Q: The target is a phosphoribosyltransferase domain-containing protein: MNDLNSIGQKVNQFVIEHQAELADFDLVIGVSRGGLIPAALIAAKLDKPLIAAYIDRQNKVYLDKPEWIKDKKVLLVDDICRTGLTLSLIKKLAEEASPSLLKTFTLFCLSKSSFKTDYTTIIETDIKLPWD

The starting binder is a nanobody: EVQLLESGGGLVQPGGSLRLSCAASGRDVSRDDMAWFRQAPGKERELVSEITRGGSLKYADSVKGRFTISRDNSKNTLYLQMNSLKPEDTAVYYCNAGVIEGLILTVYWGQGTLVTVSS

Backbone model:
């Protein structure tokens, strides 16, 4: 079941389980649009700033405040990792901004994805989220 | 502006081989991330192989040991050597480049080249 309440509970459990290491992050980056929802929940629970990452219609990938990344420990958040293309592109760009550490989170990741998310729940078949 | 032009697709028997080429123009792509993706009918486009600007190689599990990505910087060209082809490899194959300038990543795609593996 993937309603908003269950997703909020999943994010809360993630933060509790990883509290010590998550407290060490400086910045949360949410992948627009669906990734911003879990990113905002995580950023609020950690009391940390949030910025967005985008892919526009002209295949350009950008960050809204890339200057905030340098020498910071950043958590890159998306909702579902399906093929991994979007997350891999945004990770590459965020790494160019020279963070001291970059880790990735998704609510779910398809087992067939070529991208390995650092924190995720592996699923075998695709699912629909309430904001889809 | 980068343009990517794939060639080398065609019809081949199971067990056969093909070599795909992707000629890049408008930019020297020797220091960019380059990749091959494929899309079979009714499926999402999937990564087949990547060569990073640092020279690291990645392969999808389904093609490991059969496909080899390479590039020739003197010809500004990316290659995919495909051996031991299977019907499951039937797809349109796309060249992809990721170009980072000024903390903006621009993604370029070629038009694709069709590979059909059929008995």
């Amino acid at each position: 079941m993937n309603d908003l309440n269950s997703i909020g509970q999943k994010v809360n459990q993630f933060v509790i389980e990883h509290q010590a290491e998550l407290a060490d992050f400086d910045l949360v980056i949410g992948v627009s649009r669906g990734g911003l929802i879990p990113a905002a929940l995580i950023a609020a629970k950690l009391d940390k700033p949030l910025i967005a990452a985008y892919i526009d219609r002209q295949n350009k990938v950008y960050l809204d405040k890339p200057e905030w990344i340098k020498d910071k420990k950043v958590l890159l958040v998306d909702d579902i990792c399906r093929t991994g293309l979007t997350l891999s592109l945004i990770k590459k760009l965020a790494e160019e901004a020279s963070p001291s550490l970059l880790k990735t989170f998704t609510l779910f990741c398809l087992s067939k994805s070529s991208f390995k998310t650092d924190y995720t729940t592996i699923i075998e078949t695709d699912i629909k989220l309430p904001w889809d | 502006e980068v343009q990517l032009l794939e060639s080398g697709g065609g019809l081949v028997q199971p067990g056969g081989s093909l070599r795909l080429s992707c000629a890049a123009s408008g930019r020297d792509v020797s220091r960019d991330d380059m990749a091959w993706f494929r899309q079979a009918p009714g499926k999402e486009r999937e990564l087949v192989s990547e060569i990073t600007r640092g020279g690291s190689l990645k392969y999808a599990d389904s093609v490991k040991g059969r496909f080899t990505i390479s590039r020739d910087n003197s010809k500004n060209t990316l290659y995919l050597q495909m051996n031991s082809l299977k019907p499951e490899d039937t797809a349109v194959y796309y060249c992809n480049a990721g170009v980072i300038e000024g903390l903006i990543l621009t993604v370029y795609w070629g038009q694709g080249t069709l590979v059909t593996v059929s008995s």

Where do they meet?

A: The binder's CDR3 loop pairs backbone to backbone with a target strand at N59 and V61, and rests against the target's helical residues L89, L93, E96 and A97. Binder D33 and E50 form salt bridges with target K92, as binder R53 does with target E96. Numbering runs sequentially along each chain, without an antibody scheme. All structures and binding changes here are computed, and none is confirmed by measurement.

Q: True or false: the first trial, D32→N + M34→R, boosts the binder's affinity.

A: True, predicted affinity goes up. Neither CDR1 position keeps steady contact with the target, before or after. Elsewhere, binder K58 gains a hydrogen bond to the backbone of target S114, so the effect may be indirect. Neither replacement can be credited alone, and both enter the working design, the baseline for what follows.

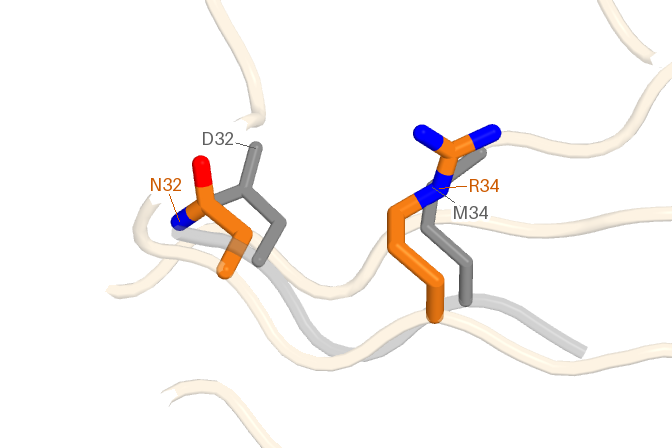
D32→N + M34→R, with old side chains gray and new ones orange; target residues, blue in close-ups, are too distant to appear here. In every panel, a dashed line is a polar contact in that particular model; only those that persist from model to model count as bonds in the text.

Q: Would you expect I100→F to help the binder engage the target?

A: Yes, it is predicted to help. In CDR3, I100 touches target E96, while F100 also reaches target K92 and L93, although binder L105 loses contact with that leucine. The ring probably covers more of the helix's nonpolar surface, including the lysine's carbon chain. F100 is kept.

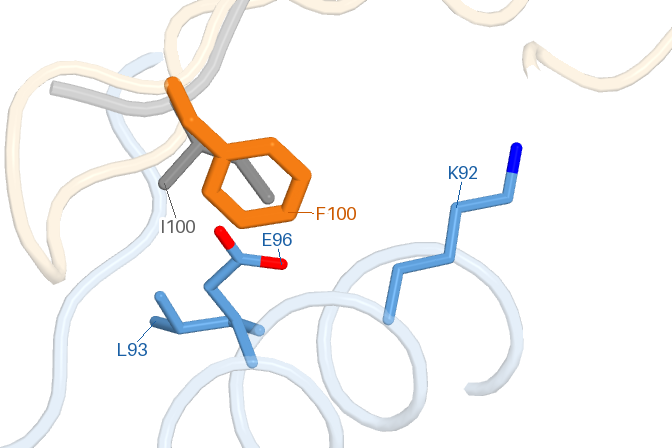
I100→F beside target K92, L93 and E96.

Q: Is the T106→R version a better binder than the working design?

A: No, they are predicted to be on par. Both side chains lie against target K60, but arginine brings a positive charge near it. That repulsion may be weak or offset by packing. T106 stays.

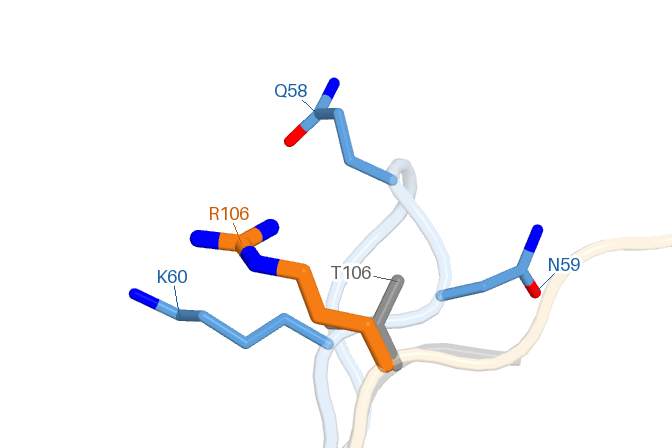
T106→R with target Q58, N59 and K60.

Q: Tighter or looser binding after R53→L + L105→I?

A: Far looser, in the prediction. Beforehand, binder R53 pairs with target E96, and binder L105 sits against target V61 and L89, sharing a backbone hydrogen bond with the valine. The variant cannot be placed reliably, so its contacts are unknown. Lost charge or altered branching could be responsible, but this trial cannot separate them. Both replacements are dropped.

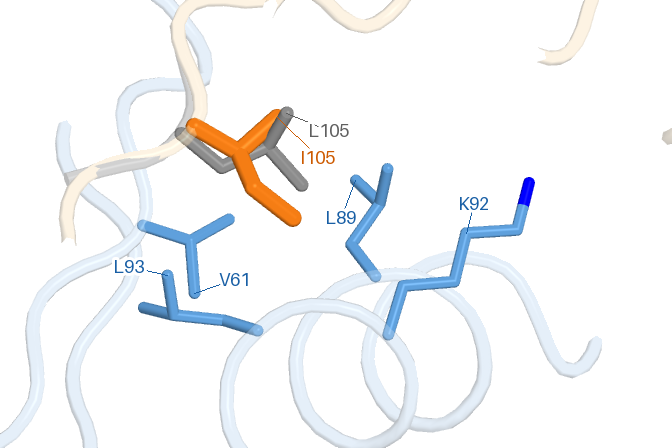
L105→I with target V61, L89, K92 and L93.

Q: True or false: G102→M raises affinity.

A: False; computed affinity goes down. The glycine only grazes target E96, and methionine finds no lasting partner, though binder L105 regains target L93. These contacts do not explain the decline; perhaps the loop needs glycine's backbone freedom. G102 remains.

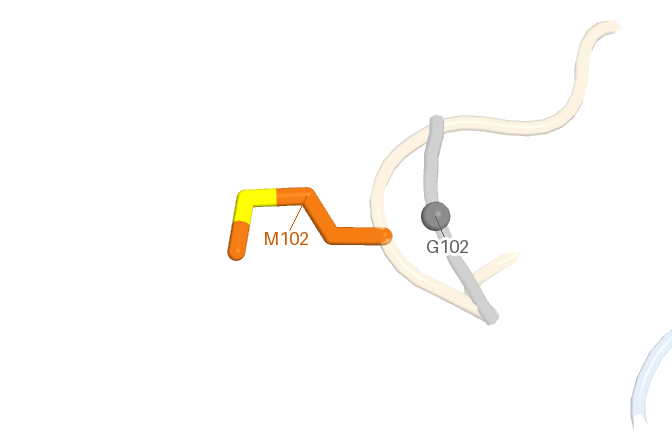
G102→M, with no target residue near enough to draw.

Q: Should D33→E help engagement?

A: No, it is expected to hinder it. Either acid nestles against target K92 and forms a salt bridge with it, so the contacts reveal no cause. The longer glutamate may fit the gap less comfortably. D33 stays.

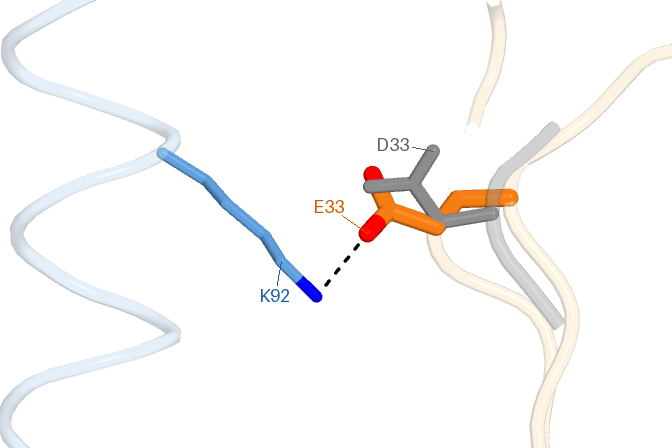
D33→E beside target K92.

Q: Does G98→L make a better binder than the working design?

A: Yes, it is the better binder by prediction. Glycine has no stable target contact here, whereas leucine reaches target L89 and K92. It plausibly fills an empty space beside the helix with nonpolar surface. L98 joins the working design.

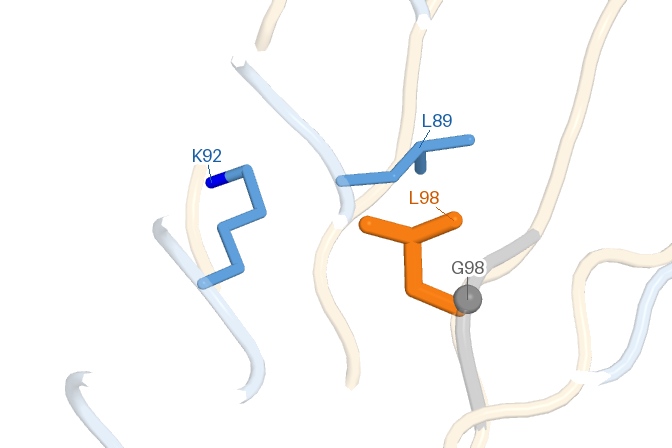
G98→L with target L89 and K92.

Q: Tighter or looser after I104→W?

A: Looser, as modelled. Tryptophan keeps isoleucine's contact with target K60 and adds target Y62. However, binder L103 comes away from target P66 and E96, and binder L47 from target S114. The bulky ring seems to gain its contact by unsettling others, so I104 is retained.

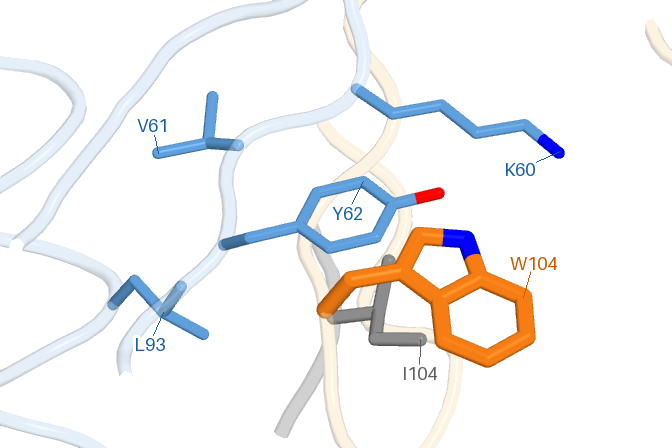
I104→W with target K60, V61, Y62 and L93.

Q: True or false: R53→K boosts affinity.

A: False; predicted affinity stays level. Lysine preserves this CDR2 position's salt bridge to target E96, suggesting that either positive side chain serves. The working design keeps R53.

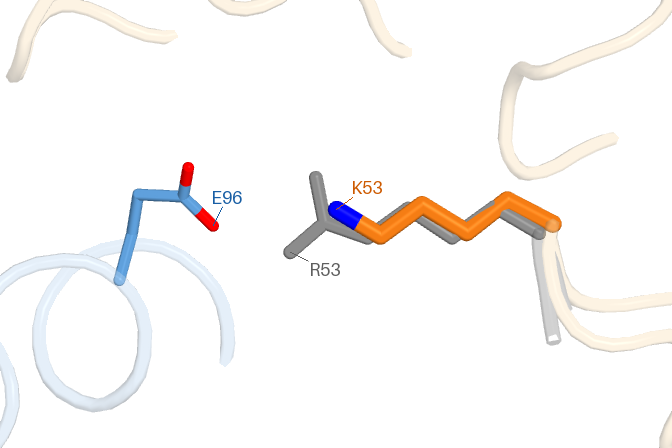
R53→K beside target E96.

Q: Would you expect E50→R to help?

A: No, the prediction is poorer engagement. Binder E50 forms a salt bridge with target K92. Arginine still touches that lysine but sets positive against positive, probably turning attraction into repulsion. Binder L47 also loses target S114. E50 stays.

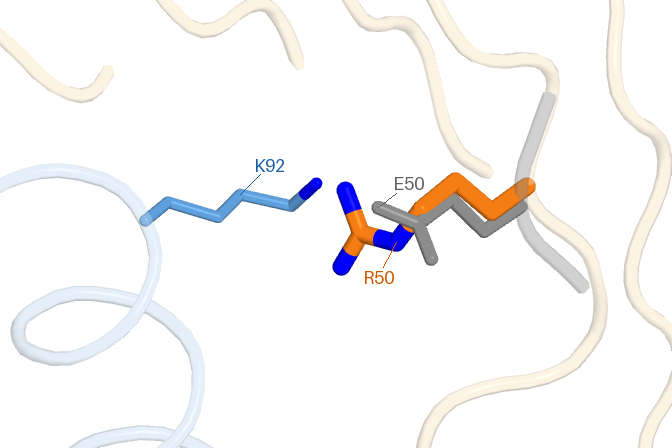
E50→R beside target K92.

Q: Is the D33→R version better than the working design?

A: No, it is predicted to be a far poorer binder. The salt bridge with target K92 gives way to neighboring positive charges, and binder L47 again leaves target S114. Together with the glutamate trial, this suggests that both charge and length matter at binder position 33. Aspartate remains.

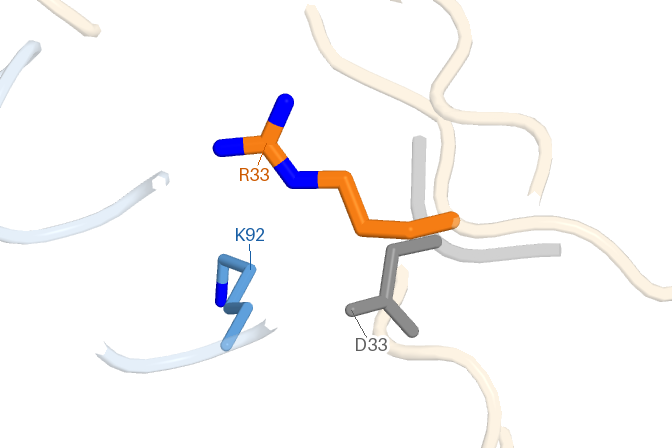
D33→R beside target K92.

Q: Tighter or looser with F100→D?

A: Much looser, by computation. The phenylalanine lies across target K92, L93 and E96, while the aspartate variant has no trustworthy bound structure to compare. Losing the ring's nonpolar surface and putting an acid near target E96 are plausible causes. F100 stays.

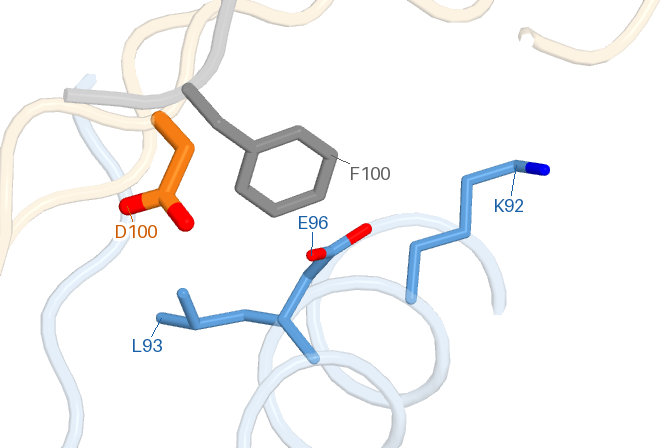
F100→D with target K92, L93 and E96.

Q: True or false: L105→F improves affinity.

A: False; modelled affinity falls. Phenylalanine keeps the backbone hydrogen bond to target V61 and the packing against target V61 and L89, and adds target L93. But binder F100 loses that same leucine, and binder L47 loses target S114. The neighboring rings may compete for room. L105 is retained.

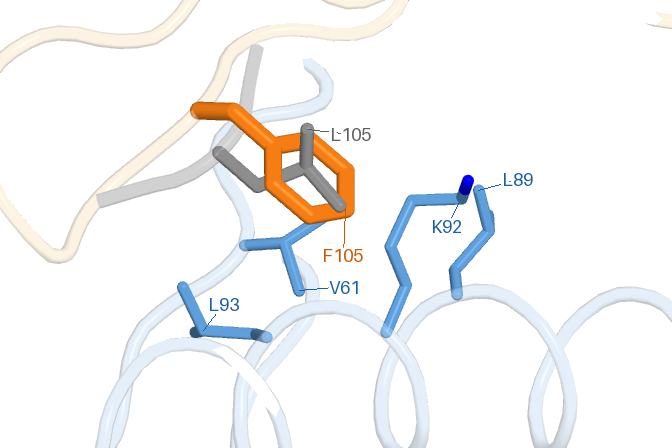
L105→F with target V61, L89, K92 and L93.

Q: Would L103→R help the binder engage?

A: No, it is expected to hinder engagement severely. Leucine fits against target P66, E96 and A97. Arginine holds on to the proline and forms a salt bridge with target E67, but gives up the others, while binder L47 loses target S114. The new charge pair apparently cannot repay the lost packing. L103 stays.

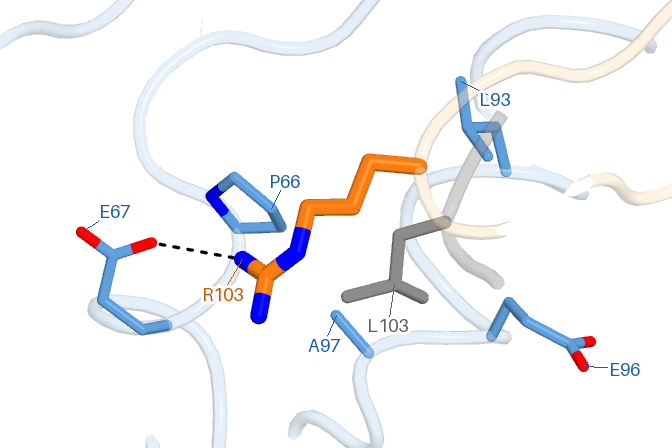
L103→R with target P66, E67, L93, E96 and A97.

Q: Is the F100→W version a better binder than the working design?

A: No, it is a poorer one in the prediction. Tryptophan touches target K92, L93 and E96 just as phenylalanine does, but binder L105 loses its packing against target V61 and L89, and binder L47 parts from target S114. The larger ring probably crowds the loop, so F100 remains.

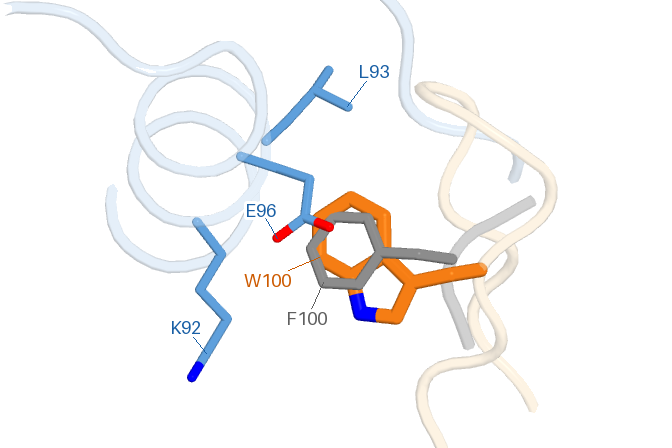
F100→W with target K92, L93 and E96.

Q: Which design comes out best overall?

A: The one carrying D32→N + M34→R + G98→L + I100→F. It is predicted to bind far better than the start, with a confidently modelled interface. Its sequence is: EVQLLESGGGLVQPGGSLRLSCAASGRDVSRNDRAWFRQAPGKERELVSEITRGGSLKYADSVKGRFTISRDNSKNTLYLQMNSLKPEDTAVYYCNALVFEGLILTVYWGQGTLVTVSS

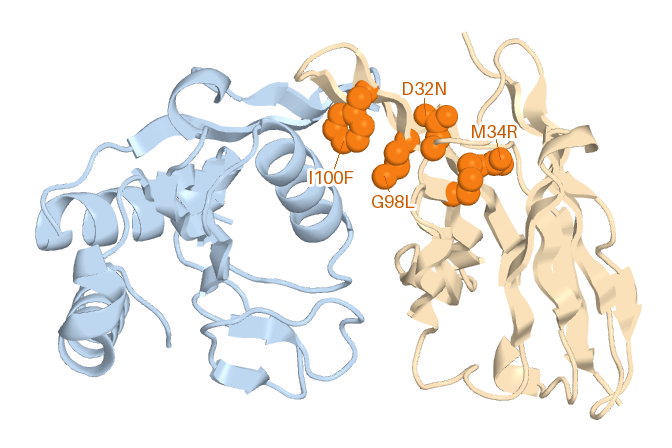
The final complex, with the target pale blue, the binder pale orange and side chains that differ from the start as orange spheres.

Q: So what does this target want from a binder?

A: The predictions favor nonpolar CDR3 side chains sized to fit around the target helix spanning L89 to A97: leucine at binder positions 98, 103 and 105, and phenylalanine at 100. Binder L105 and V107 anchor the loop to the target strand through their backbones, while framework F37 and W109, untested by replacement, rest on target L85.

They also favor complementary charges, with binder D33 and E50 facing target K92, and arginine or lysine at binder 53 facing target E96. Binder N32 and R34 are favored together, their separate roles unknown, and glycine is preferred to methionine at 102.

They argue against positive charge opposite target K92, a longer acid at binder 33, and trading the packing at binder 100 or 103 for a charge. They also disfavor oversized rings at binder 100, 104 and 105, where extra bulk appears to cost neighboring residues their contacts.